Fitting a helical minibinder to a CBM-cenC strand surface

How does a helix grip a row of beta strands? Strands spend much of their backbone hydrogen bonding on each other, so a partner must work largely with what projects from them. At this site on a CBM-cenC domain-containing protein from Bacillaceae, that means a mix of oily and polar side chains, interspersed with glycines.

The target sequence: MANYIQNGGFEQSTATSTDPSPFWTGGNVQVEGNGNQLLGINNIRIDVGGFISQALFLEVGREYTFKAAVRNAGNSGGTLEIFITGNQIRSFNTGIMTREPYAFYEFDFTAINAASTLVIGHTSGSSIRLDVISVVPVKL

The starting binder, 86 residues long: DKAMMEWIMIVLKELAGVLGVEVEDEKDNMESAKKIADKVIKALKKKKNPDFDKLADELKEIKKSGDQLGMLKIAFKILRSWYENQ

A model of the two together, with the target as the first chain:
Amino acid sequence: MANYIQNGGFEQSTATSTDPSPFWTGGNVQVEGNGNQLLGINNIRIDVGGFISQALFLEVGREYTFKAAVRNAGNSGGTLEIFITGNQIRSFNTGIMTREPYAFYEFDFTAINAASTLVIGHTSGSSIRLDVISVVPVKL
Amino acid sequence: DKAMMEWIMIVLKELAGVLGVEVEDEKDNMESAKKIADKVIKALKKKKNPDFDKLADELKEIKKSGDQLGMLKIAFKILRSWYENQ
């Protein structure tokens, strides 16, 4: 399977719900849609202090790319935190993100631990919107 | 805030793990978070590194206030510092 993330576009989630299930857990979020998405019919909005998370089962020693489409939902900047427990943390400045269009943010990492949790959230600034989230092995 | 407490606990448990600190499975509440934070502060001070001393002091002050968002911010700041190898 190429993509280790399930429901990365929130297409299986219920529009307008504050529960991002299936596969995702979290809080202080809302599944939106209604034109706020990049692809399909849904996206997630993460409010300040909010997060989403999903279990990952990685192959130790294998290299992966995390990728997500992100845009600001307002005008204030903060820090988007991408946390892959036991493996990697990466932060992105949301102050450079526009309200339109979405831009892709990505990084590579090598798995140190097989059992992990992908956690995505932010602690300051305006709410943010995410869509099209993936974790895919780097092809060689 | 339930979601924020859950997130704080995830990050604090990760910090405890990378610092070699044992933590019990605890409820997702501020009392448990403060217990883990105390152990993290102690472990940071044992590293004898001025940058970790500063971060430990910062965590100590935020713990006292009970500020959930502040706790989450400092937990990530420490975790980033650990991963980036100051």
């Amino acid at each position: 399977m190429a993509n280790y993330i399930q429901n990365g576009g929130f297409e299986q989630s219920t529009a307008t719900s504050t529960d991002p299930s299936p596969f995702w857990t979290g809080g202080n979020v809302q599944v939106e849609g209604n034109g706020n998405q990049l692809l399909g019919i849904n996206n997630i909005r993460i409010d300040v202090g909010g997060f989403i998370s999903q279990a990952l089962f990685l192959e130790v020693g294998r290299e992966y790319t995390f990728k997500a489409a992100v845009r600001n939902a307002g005008n204030s900047g903060g820090t988007l935190e991408i946390f892959i427990t036991g493996n990697q943390i990466r932060s992105f400045n949301t102050g450079i993100m526009t309200r339109e269009p979405y831009a892709f943010y990505e990084f590579d990492f090598t798995a140190i631990n097989a059992a992990s949790t992908l956690v995505i959230g932010h602690t300051s600034g305006s709410s943010i919107r995410l869509d099209v989230i993936s974790v895919v092995p780097v092809k060689l | 805030d339930k979601a924020m407490m859950e997130w704080i606990m995830i990050v604090l448990k990760e910090l405890a793990g990378v610092l070699g600190v044992e933590v019990e499975d605890e409820k997702d509440n501020m009392e448990s978070a403060k217990k883990i934070a105390d152990k993290v502060i102690k472990a940071l001070k044992k590293k004898k590194n001025p940058d970790f001393d500063k971060l430990a002091d910062e965590l100590k002050e935020i713990k006292k206030s009970g500020d959930q968002l502040g706790m989450l911010k400092i937990a990530f700041k420490i975790l980033r510092s650990w991963y980036e190898n100051q």

Every structure and change in binding described here comes from computation, with nothing measured at the bench. The binder meets the target through helices 1 and 4. Swaps always refer to the binder, and each variant is built on and compared with the working design, the best so far.

Q: What happens with A3→D and F76→W?

A: The variant is predicted to bind far worse. Originally, A3 rests on target G27, and F76 on target E81 and I89. The new complex cannot be placed reliably, so either added charge or added bulk could be responsible.

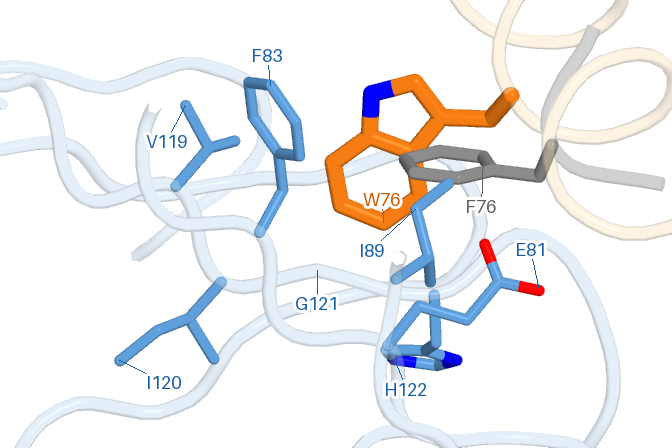
F76→W near target E81, F83 and I89, with the old side chain gray, the new one orange and target residues blue. In every panel, a dashed line is a polar contact in that particular model; only those that persist from model to model count as bonds in the text.

Q: How about E6→Y with L72→S?

A: This is expected to be a much weaker binder. E6 normally lies against target F51, and L72 against target T123. Serine offers less nonpolar surface than leucine, but without a dependable structure that explanation stays tentative.

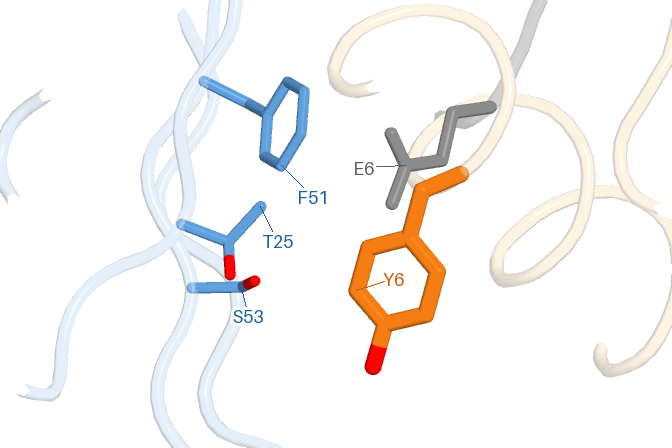
E6→Y beside target T25, F51 and S53.

Q: What do D1→L and E6→D do?

A: They are predicted to impair binding. The shorter D6 still meets target F51, but leucine loses D1's hydrogen bond to target N28 and finds no lasting contact, a plausible cost.

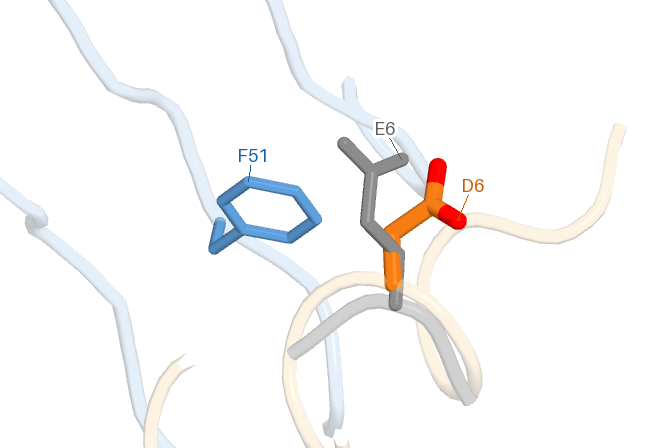
E6→D next to target F51.

Q: And W7→S with F76→G?

A: A far weaker binder is expected. W7 spreads across target G49 to F51, V119 and G121 to T123, while F76 covers target E81 and I89. Removing both rings probably strips away too much packing, and no trustworthy arrangement emerges.

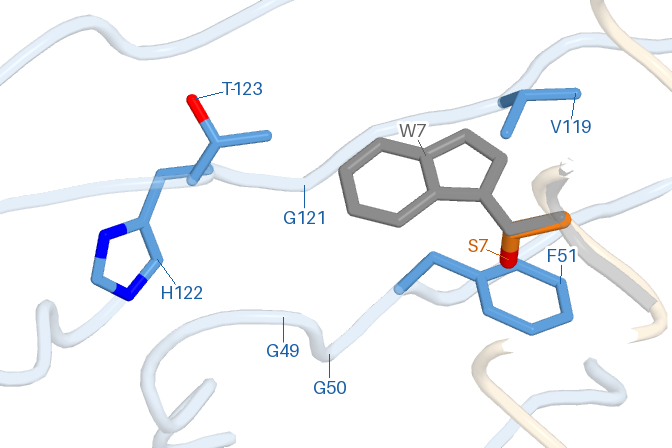
W7→S overlaid on the earlier design's pose, near target G49, F51 and H122.

Q: What follows from A3→V and I10→V?

A: This pair is predicted to bind worse. V3 keeps target G27 and adds F51, but binder E6 loses that ring. V10, a carbon smaller than isoleucine, only grazes target F83, suggesting that reach matters here.

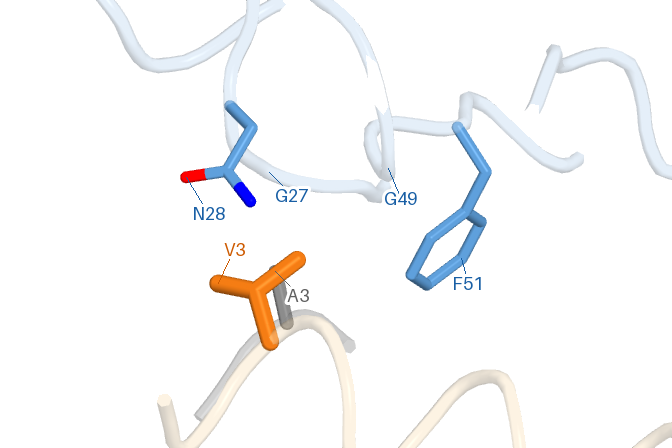
A3→V near target G27, N28 and F51.

Q: How does M4→S fare with L69→S?

A: It is predicted to bind much worse. Position 4 only brushes target N28 and G49 either way. Serine, however, gives up L69's contacts with target V48 and T123, and binder K73 also leaves T123. That makes position 69 the likelier cause.

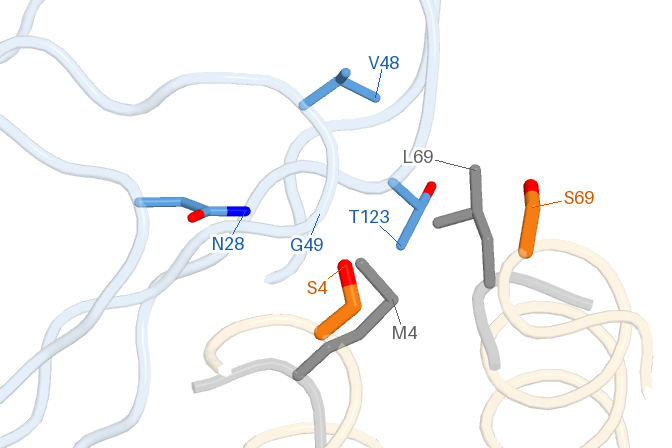
L69→S and M4→S with target N28, V48, G49 and T123.

Q: What about I10→E and L79→G?

A: These swaps are predicted to impair binding severely, leaving the binder's placement uncertain. Both original residues lean on target F83, and L79 also meets target I89. A charge may suit this oily patch poorly, and glycine tends to destabilize helices.

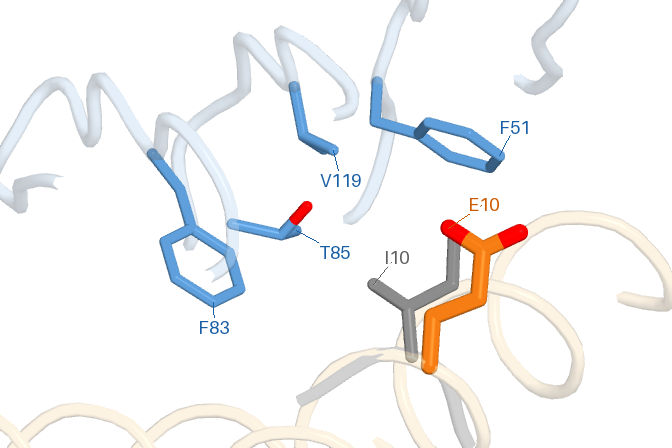
I10→E overlaid on the earlier design's pose, near target F51, F83 and V119.

Q: Suppose E14→M accompanies K73→N?

A: The result is expected to be a much weaker binder. E14 touches target F83 and T85 and hydrogen-bonds to the G86 backbone, while binder K73 meets target T123. The new contacts are too uncertain to explain the drop.

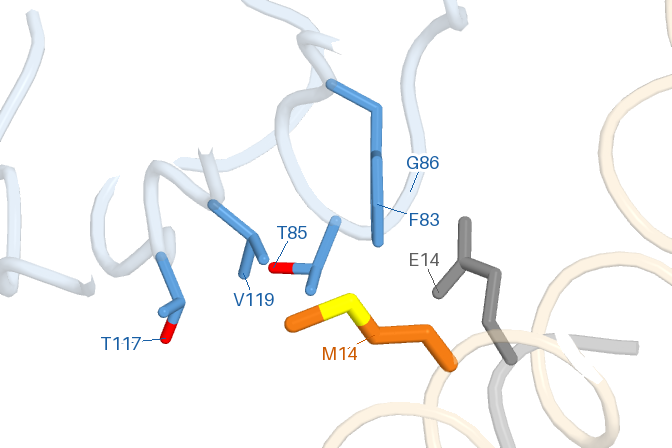
E14→M near target F83, T85 and G86.

Q: What comes of L69→M and Y83→S?

A: This variant is predicted to bind better and becomes the working design. M69 keeps target T123 but leaves V48. Binder S83 trades tyrosine's packing against target I89 for a hydrogen bond to its backbone and contact with target Q88. Meanwhile, binder I10 gains target F51 and V119, and W7 loses V119. The new bond or the repacking may help, though neither swap is isolated.

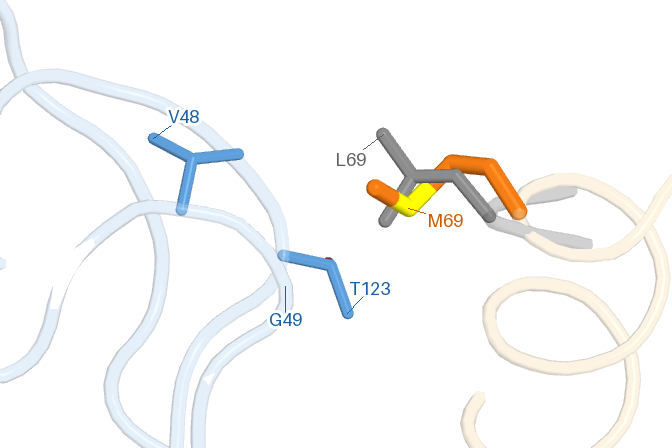
L69→M beside target V48, G49 and T123.

Q: How do D1→G and I10→V compare?

A: They are predicted to impair binding greatly. The hydrogen bond to target N28 disappears, and V10 keeps target V119 but loses F51. Both losses echo earlier variants, and both may contribute.

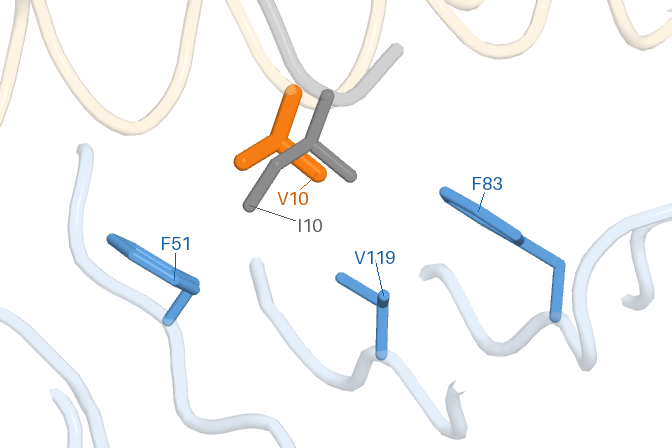
I10→V among target F51, F83 and V119.

Q: What if I10→V comes with E14→I?

A: A far weaker binder is expected, with no reliable bound structure. Valine may loosen I10's fit against target F51 and V119, and isoleucine's side chain cannot replace E14's hydrogen bond to target G86.

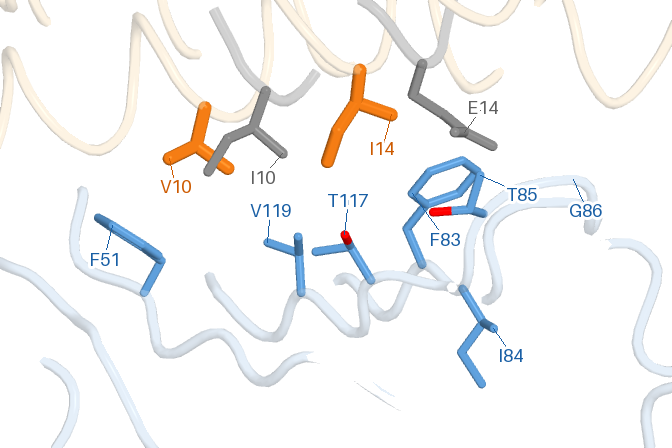
E14→I and I10→V near target F51, F83, T85 and G86.

Q: What happens with W7→L and S83→Y?

A: The pair is predicted to improve binding, and both swaps carry forward. L7 retains only target F51 from tryptophan's broad footprint. The restored Y83 lies along target N87, Q88 and I89, bonding to the backbone of N87 rather than I89. Binder A3 gains target N28, while I10 loses target V119 and M69 loses target T123. Perhaps the smaller leucine lets the helices settle differently.

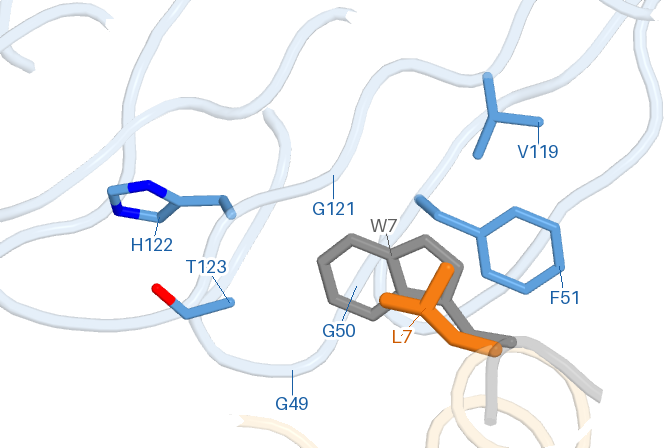
W7→L near target G49, F51 and H122.

Q: And G17→K with E84→D?

A: This is expected to be a stronger binder, and it becomes the working design. Neither position touches the target consistently, before or after. Binder Y83 gains target F83, and E14 loses its bond to target G86, but the contacts offer no clear explanation.

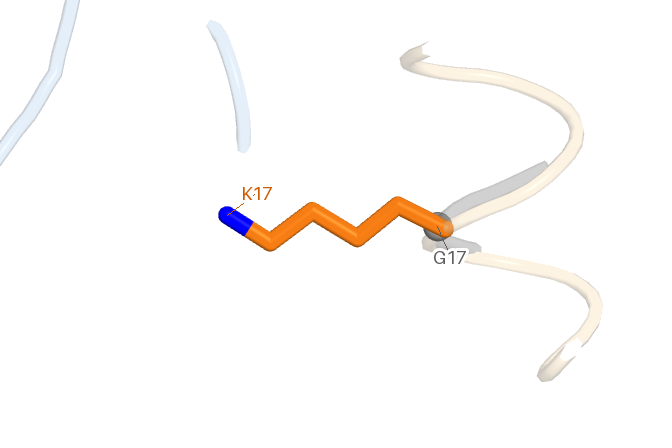
G17→K, with no target residue close enough to draw.

Q: What do E6→S and L79→F bring?

A: The variant is predicted to bind worse. S6 still meets target F51, while F79 keeps target F83 but loses I89. Binder F76 gains target F83, as Y83 loses both that contact and a hydrogen bond to the target's G86 backbone. The extra ring may crowd its neighbors.

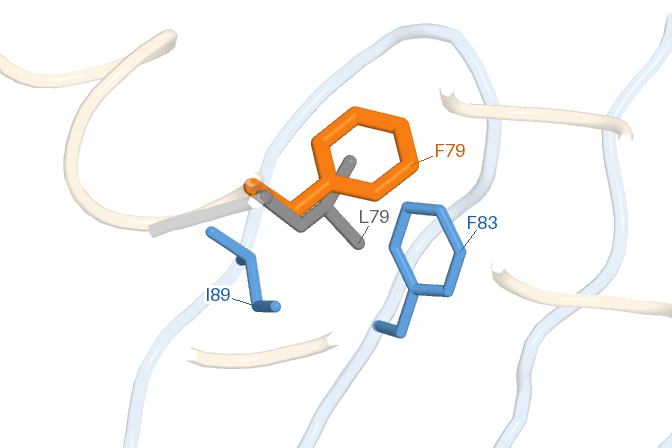
L79→F beside target F83 and I89.

Q: How about A3→T with L79→M?

A: Predicted binding is about the same, so the working design stays. T3 adds target F51 to G27 and N28, and M79 preserves leucine's contacts with target F83 and I89. Binder F76 replaces Y83 against target F83, so gains and losses may cancel.

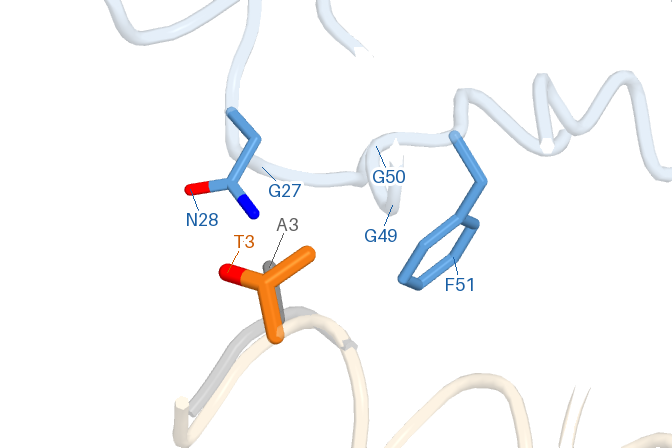
A3→T near target G27, N28 and F51.

Q: Where do A3→D and E6→Q lead?

A: They are predicted to impair binding. Both positions keep their partners, D3 adds a hydrogen bond to the target's N28 backbone, and binder E14 regains its bond to target G86. Binder Y83 loses target F83, however. That loss, or the cost of pulling water off aspartate, may outweigh the new bonds.

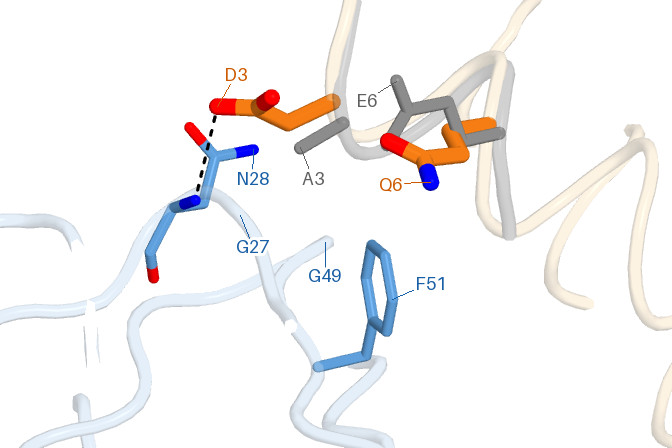
A3→D and E6→Q with target G27, N28, G49 and F51.

Q: What is the effect of L7→Y and F76→E?

A: This variant is predicted to bind far worse. Y7 extends from target F51 onto G49, G50 and G121. E76 loses target I89 and T123 and sits close to the target's equally negative E81, making repulsion a likely cause. Binder M4 and L79 also shed contacts, and M69 shifts from target V48 to T123.

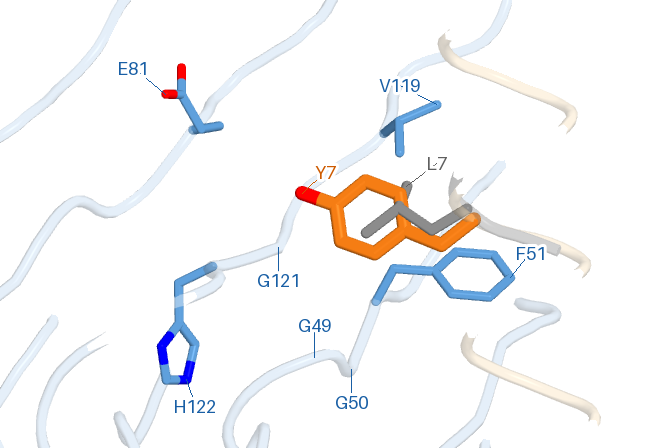
L7→Y near target G49, G50, F51 and G121.

The best design overall carries W7→L, G17→K, L69→M and E84→D, and is predicted to bind far better than the start, with a confidently modelled interface.

Its sequence: DKAMMELIMIVLKELAKVLGVEVEDEKDNMESAKKIADKVIKALKKKKNPDFDKLADELKEIKKSGDQMGMLKIAFKILRSWYDNQ

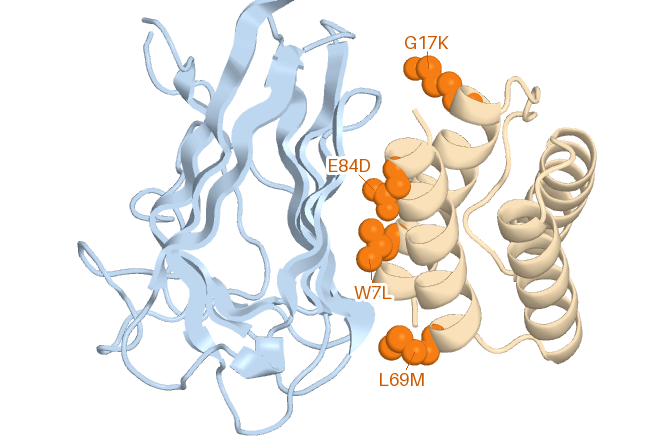
The final complex, with the target pale blue, the binder pale orange and side chains that differ from the start as orange spheres.

The predictions favor hydrophobic side chains fitted around target F51, F83 and I89. On binder helix 1, L7 and I10 meet target F51, flanked by a small, uncharged residue at position 3. Acidic residues remain around them: D1 bonds to target N28, E6 lies on target F51, and E14 on target F83 and T85.

On helix 4, they favor phenylalanine at 76, leucine or methionine at 79, and nonpolar residues at 69 and 72 facing target V48 and T123. Binder Y83 supplies both packing and hydrogen bonds to the target backbone, while R80, never varied, forms a salt bridge with target E81.

Because the swaps come in pairs, individual warnings are inferences. Still, the predictions argue against shortening I10, putting serine or glycine in place of the hydrophobic residues at 7, 69, 72, 76 or 79, and placing an acid at position 3 or beside target E81.